The target was a DUF2764 domain-containing protein from Spirochaetia.

Target sequence: MASYYYLVATLPTLRLDGPLMFSTKSFLSLCKEQVSEKHYQLLCKALSGEQASHPFLKSYQHFETMVNKELVEQRSRKLSLSDPVYKNDADKEGRISDTVRQALAQENVLEAELLLLALLWKFLDELATLHTFDIEALISFALKLKLLERKSLFTREEGNAEFKRLFSNIQTEIENN

Starting binder: SESERNERIFRRYLREIAGADDPREKLRELIEAWGQISGAKPYHIEEMGENIDAVIELARAFVAQ

Modelled complex:
């Protein structure tokens, strides 16, 4: 079983409420020189979202799919206004269903996104519990970077839109004065 | 509402920028705080570089009106 002690020891500790330390592309470049070709391709698959057979990555991709499916189902019911309550019976779907319901109740779209990201992040922490210096630890790190990039893109788009609106309002006020 | 709060805070920050000894550094502080206000952050220097001078000019025009 391959051990990547030195590589992992150089990586920062990631936090969902923390900054994006470096891009997923920079992480892949770092790994390319230090991991096997087989493991490098697994990291690429993790970041691209390509369906994988590797047990760790497959488990995460399945969980991510269940979250997205539940989000679509609950969003569709909300838009239909009178649909019967859909209910999934699987145990893992209980926490997914609860989190998705909470997210859809948020007025602030960033808060909704943060709830969904936190669910995926917690699942990664659970999957990676016994993985410290192996390929699974690197896959978990890569997937957390992807979540931070997703947060960063969402935050940037929302912030830019609000900034532009506020800037324009003041500019119009000055011109009319 | 959240929009009204954001507008009040934005106006306050424009006054702070216009009155600052170093308006560029004050704007950097505003960018950092923006995420707390709107639930999102505009990205810093790489994305706001062309806008820095425009924001400082807006701030000065805002306080002069």

Every structure and binding outcome described here was computed rather than measured.

## Mutant 1

Predicted binding after changing binder phenylalanine 10 to leucine, leucine 14 to valine and lysine 41 to threonine was weaker. Phe10 had rested against target Leu166, Phe167 and Ile170, and Leu14 against Ile170, while Lys41 had no stable partner. The mutant could not be placed reliably, perhaps because smaller side chains underfilled this hydrophobic patch.

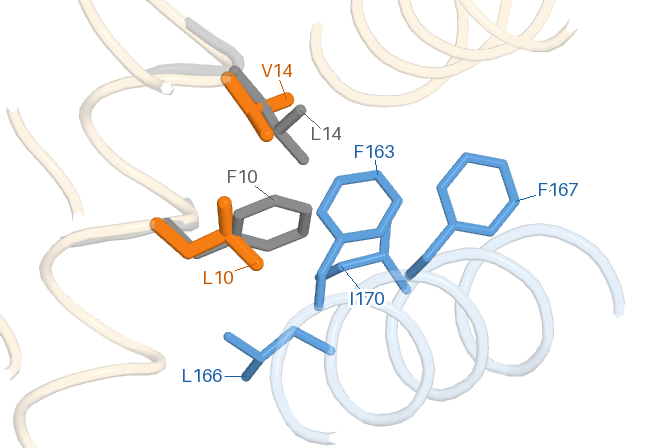
Phenylalanine 10 to leucine and leucine 14 to valine on the parent pose near Phe163, Leu166, Phe167 and Ile170, with old side chains gray, new ones orange and target residues blue. These views use one predicted model apiece and draw its polar contacts as dashes; the text goes by what most predictions agree on, which may be fewer bonds.

## Mutant 2

The alanine 40 to leucine, lysine 41 to threonine mutant showed essentially unchanged predicted binding. Ala40 had grazed target Leu110, and neither new loop residue held a contact. Elsewhere, binder Glu46 gained a salt bridge to target Arg156, while binder Ser3 lost its hydrogen bond to Arg165.

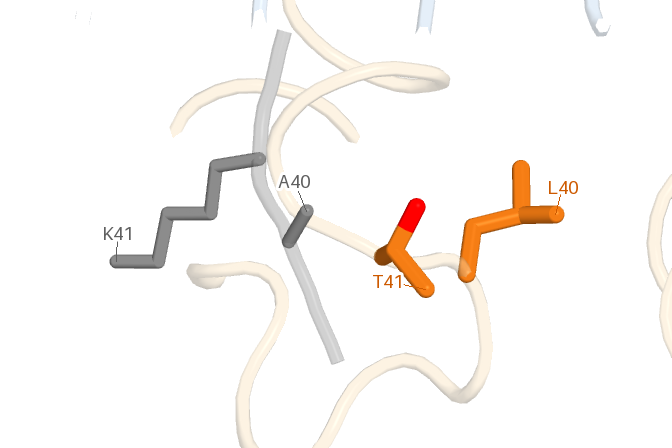
Alanine 40 to leucine and lysine 41 to threonine, with no target residue near enough to draw.

## Mutant 3

With serine 3 to glutamine, leucine 14 to tryptophan and valine 55 to phenylalanine, the modelled interface became weaker. The original residues had met target Arg165, Ile170 and Phe163, respectively. No dependable pose emerged, possibly because the bulky rings crowded the interface.

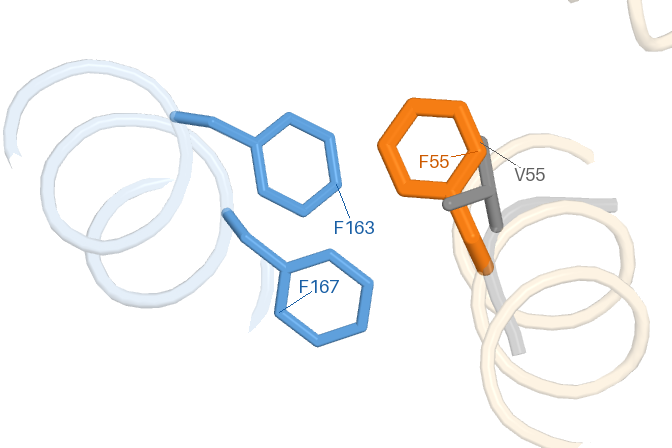
Valine 55 to phenylalanine on the parent pose, beside target Phe163 and Phe167.

## Mutant 4

Binding after glutamate 7 to glutamine, leucine 58 to aspartate and glutamine 65 to glutamate was predicted to be weaker, and the pose was uncertain. Glu7 had touched target Leu166, Leu58 had lain against Phe167, Ile170 and Gln171, and Gln65 had hydrogen-bonded to Glu173 and Asn177. Burying aspartate, or bringing glutamate near Glu173, could each have been costly.

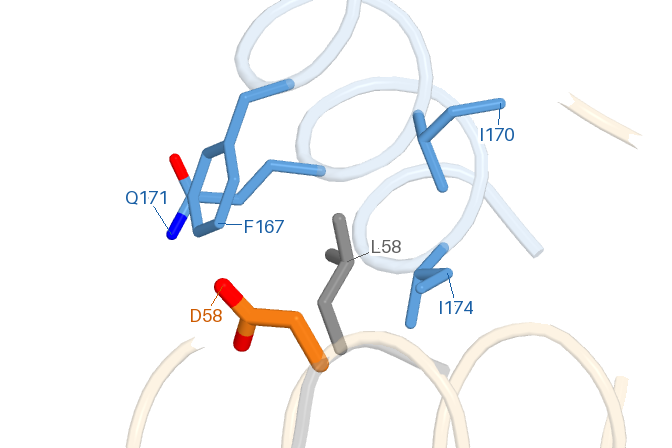
Leucine 58 to aspartate on the parent pose, with target Phe167, Ile170, Gln171 and Ile174.

## Mutant 5

The serine 3 to threonine, leucine 14 to valine mutant showed reduced predicted binding, with no trustworthy pose. Valine may have been too short to reach target Ile170, though threonine could also have disturbed the bond to Arg165.

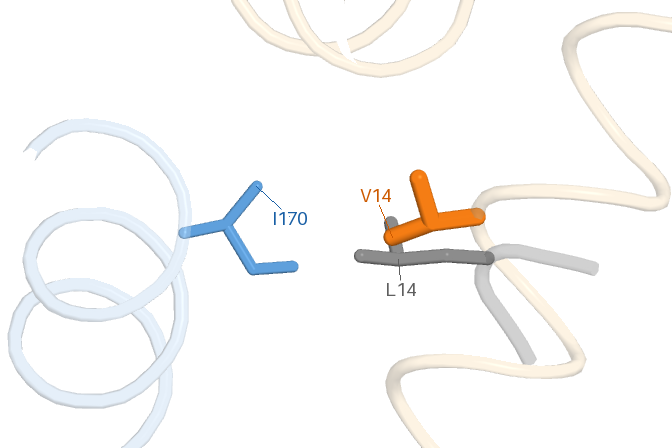
Leucine 14 to valine, beside target Ile170.

## Mutant 6

Under asparagine 6 to histidine, arginine 11 to histidine and alanine 61 to glutamate, the computed interface weakened and its geometry became unclear. Asn6 had hydrogen-bonded to target Glu162, Arg11 had touched Ile170 and paired with Glu173, and Ala61 had brushed Ile174. Histidine, shorter than arginine and mostly neutral, probably could not replace that salt bridge.

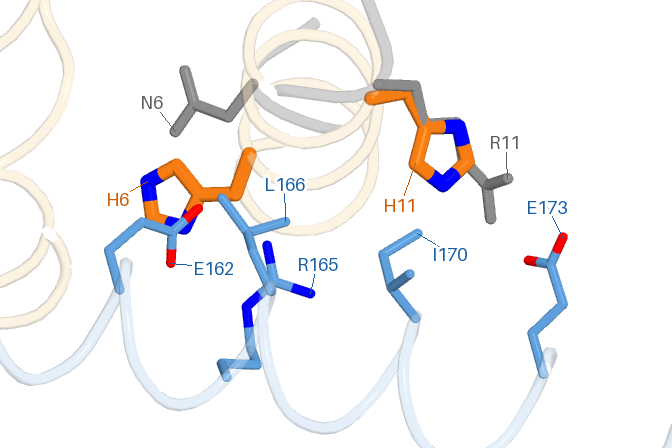
Asparagine 6 and arginine 11 to histidine on the parent pose, near target Glu162, Ile170 and Glu173.

## Mutant 7

Predicted binding after alanine 40 to leucine, proline 42 to leucine, tyrosine 43 to proline and isoleucine 52 to valine was stronger. Ala40 had skimmed target Leu110, and Tyr43 had skimmed Thr155 and Arg156. None of the new residues made a lasting contact, so contacts did not explain the gain, although moving the proline may have reshaped the loop. This became the parent sequence.

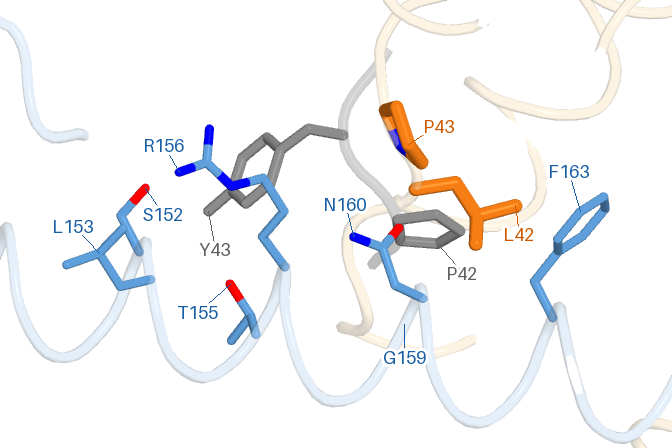
Tyrosine 43 to proline and proline 42 to leucine, near target Thr155, Arg156, Gly159 and Phe163.

## Mutant 8

The tryptophan 34 to methionine, glutamine 36 to lysine, lysine 41 to threonine mutant showed greatly improved predicted binding. In the parent sequence, none of these positions had held a contact. Now flexible Met34 reached target Leu166, while Thr41 nestled against Thr155 and Arg156 and hydrogen-bonded to Thr155, including backbone to backbone. Lys36 stayed free.

Binder Asn6, Glu7 and Leu40 also gained contacts with target Leu166, Asn169 and Leu110, respectively. Thr41 had found no partner in mutant 2, so its role apparently depended on the surrounding changes. All three changes were carried forward.

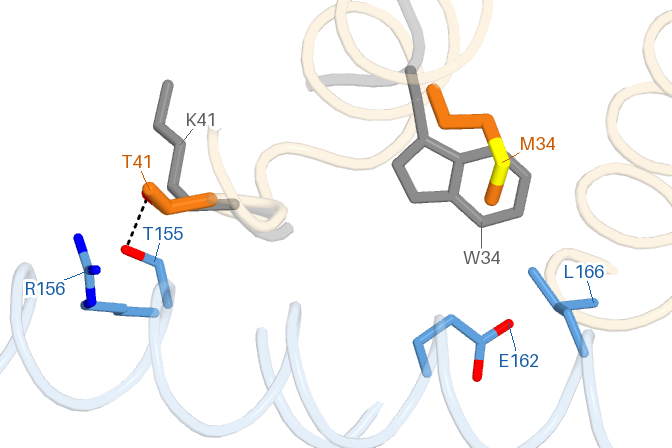
Lysine 41 to threonine and tryptophan 34 to methionine, with target Thr155, Arg156, Glu162 and Leu166.

## Mutant 9

With glutamate 7 to asparagine, phenylalanine 10 to leucine, glycine 39 to asparagine and leucine 40 to phenylalanine, the modelled interface became much weaker. Glu7 had formed a salt bridge with target Arg165, Phe10 had covered the hydrophobic patch, and Leu40 had fitted among Leu110, Glu158, Gly159 and Glu162, with Gly39 at the fringe. Without a credible pose, no single change could be blamed.

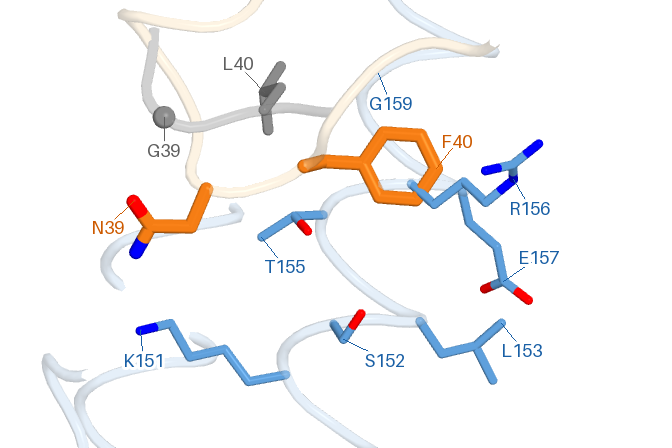
Leucine 40 to phenylalanine and glycine 39 to asparagine on the parent pose, near target Thr155, Arg156 and Gly159.

## Mutant 10

Binding after leucine 40 to methionine, leucine 42 to glutamate and alanine 61 to glutamate was predicted to be far weaker. Met40 retained only target Gly159, Glu42 lost Leu42's contact with that glycine, and Glu61 still touched Ile174. Binder Thr41 also lost its backbone bond to Thr155, suggesting that the loop had loosened.

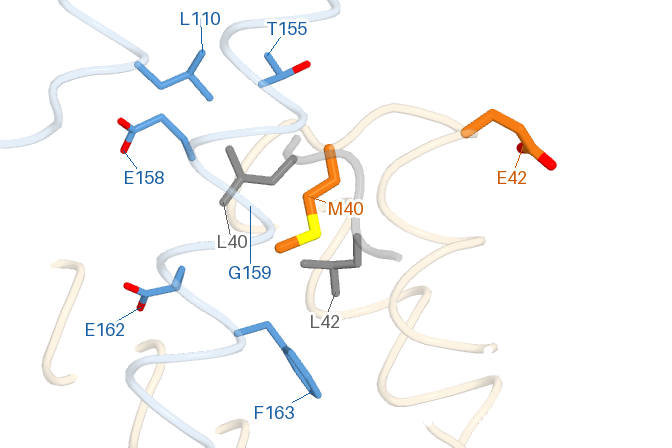
Leucine 40 to methionine and leucine 42 to glutamate, near target Leu110, Gly159 and Phe163.

## Mutant 11

The glutamate 2 to histidine, glutamate 47 to aspartate mutant showed about the same predicted binding. His2 preserved the hydrogen bond to target Asn108. The shorter Asp47 lost a salt bridge to Arg156, which therefore seemed dispensable. The parent sequence stayed.

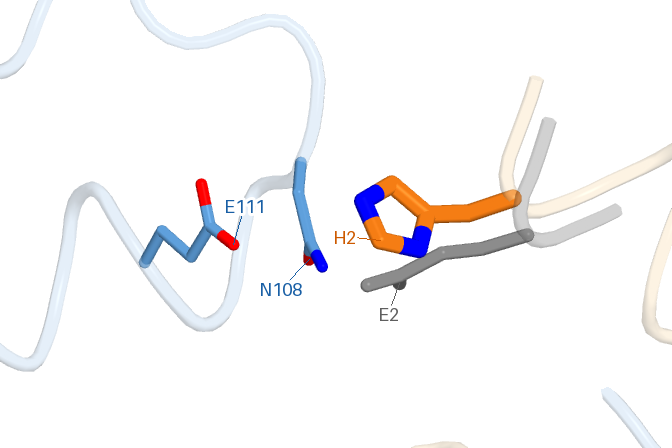
Glutamate 2 to histidine, with target Asn108 and Glu111.

## Mutant 12

Under isoleucine 31 to leucine and alanine 33 to glutamate, the computed interface became stronger. Neither helix 2 position had held a contact, but Leu31 now reached target Phe163, while Glu33 remained free and binder Leu42 left Gly159. Leucine's different branching may have suited the ring better, though that change was not tested alone. Both entered the parent sequence.

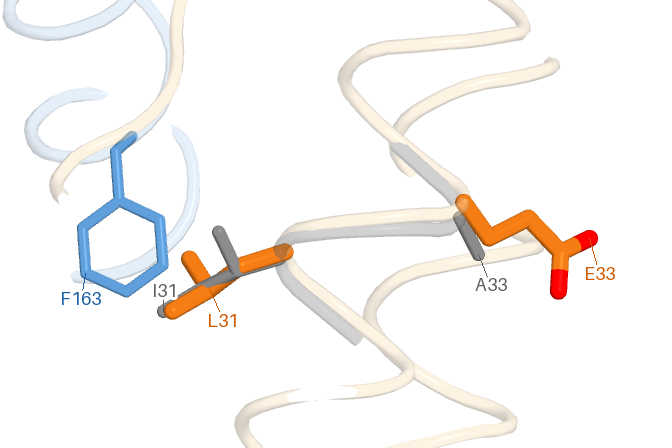
Isoleucine 31 to leucine and alanine 33 to glutamate, with target Phe163.

## Mutant 13

Predicted binding after leucine 14 to asparagine, alanine 61 to glutamate and glutamine 65 to histidine was much weaker, with no convincing pose. Polar groups replaced hydrophobic ones facing target Ile170 and Ile174, probably a poor match, and histidine may not have reproduced the bonds to Glu173 and Asn177.

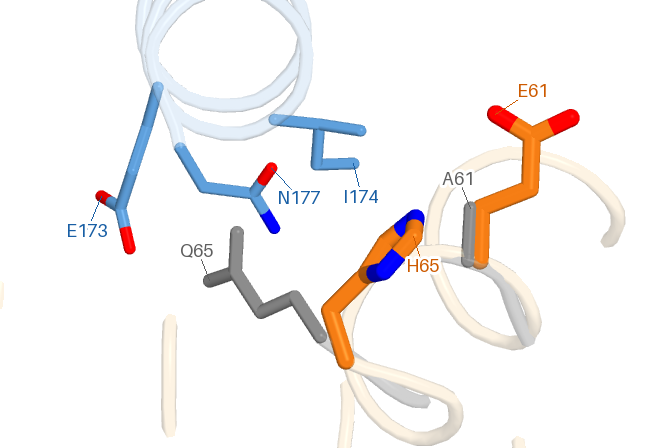
Glutamine 65 to histidine and alanine 61 to glutamate on the parent pose, near target Glu173, Ile174 and Asn177.

## Mutant 14

The serine 38 to leucine, threonine 41 to alanine, leucine 42 to phenylalanine mutant showed sharply reduced predicted binding. Position 38 remained marginal, and Phe42 touched target Gly159 as well as Phe163. Ala41 kept the backbone bond to Thr155 but lost the other hydrogen bond and the packing there, while binder Leu40 left Leu110. Threonine's side chain may have helped anchor the loop.

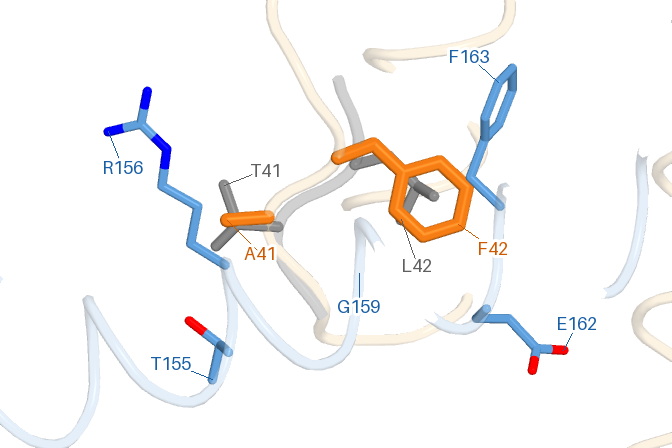
Threonine 41 to alanine and leucine 42 to phenylalanine, with target Thr155, Arg156, Gly159 and Phe163.

## Mutant 15

With phenylalanine 10 to leucine and leucine 42 to proline, the modelled interface became far weaker. Leu10 kept target Leu166 and Ile170 but lost Phe163 and Phe167, and Pro42 also lost Phe163. Binder Glu7's salt bridge to Arg165 disappeared too. New contacts elsewhere, including binder Met34 with Phe163, apparently could not compensate.

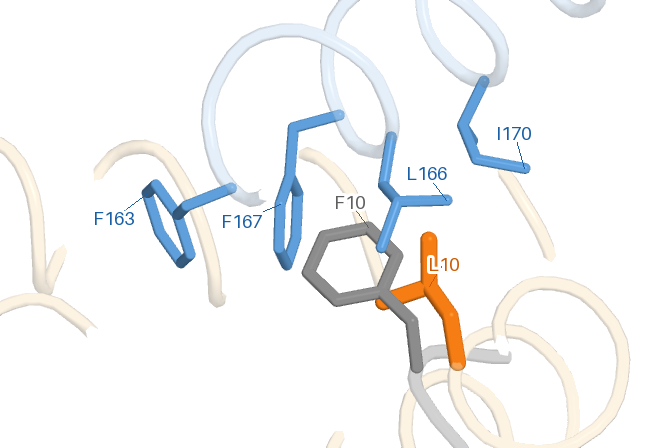
Phenylalanine 10 to leucine, among target Phe163, Leu166, Phe167 and Ile170.

## Mutant 16

Binding after leucine 40 to aspartate and alanine 54 to tryptophan was predicted to be much weaker, and the pose was unresolved. Aspartate may have been repelled by target Glu158 and Glu162, and tryptophan may have been too large for Ala54's place against Phe167.

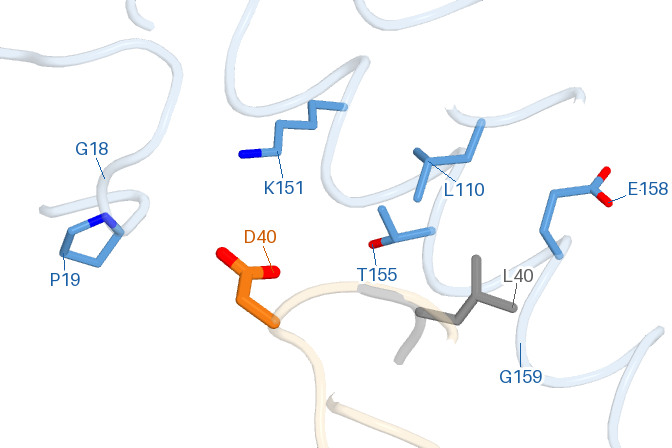
Leucine 40 to aspartate on the parent pose, near target Leu110, Thr155, Glu158 and Gly159.

## What the predictions favored

The best design was mutant 12, which included the changes from mutants 7 and 8. It had a confidently modelled interface and far stronger predicted binding than the start.

Final binder: SESERNERIFRRYLREIAGADDPREKLRELLEEMGKISGLTLPHIEEMGENVDAVIELARAFVAQ

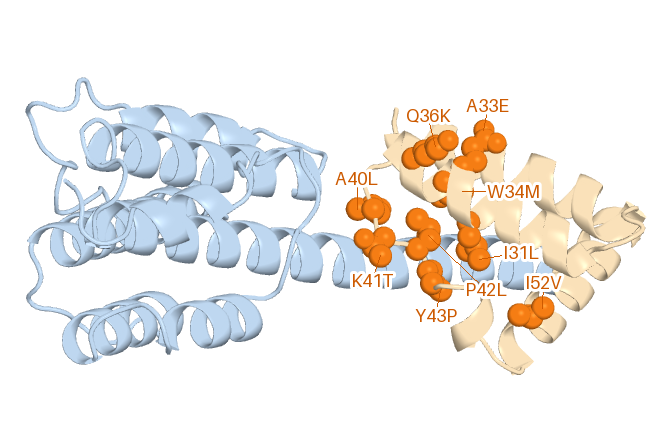
The final complex, with the target pale blue, the binder pale orange and side chains differing from the start as orange spheres.

The predictions favored close hydrophobic coverage of target Phe163, Leu166, Phe167 and Ile170. The binder supplied an aromatic ring at Phe10, aliphatic chains at Leu14, Leu31, Met34 and Leu58, and small residues at Ala54 and Val55. Its loop did best with Leu40 against target Leu110, Thr41 hydrogen-bonding to Thr155, and Leu42 and Pro43 against Phe163. Around the rim, binder Glu7 and Arg11 complemented target Arg165 and Glu173, while Asn6 and Gln65 added hydrogen bonds.

Changes always came in groups, so the warnings remained inferences. The predictions argued against shrinking binder Phe10, replacing Leu14, removing Thr41's hydroxyl, adding large rings at positions 54 or 55, and placing acids at positions 40, 42, 58 or 61.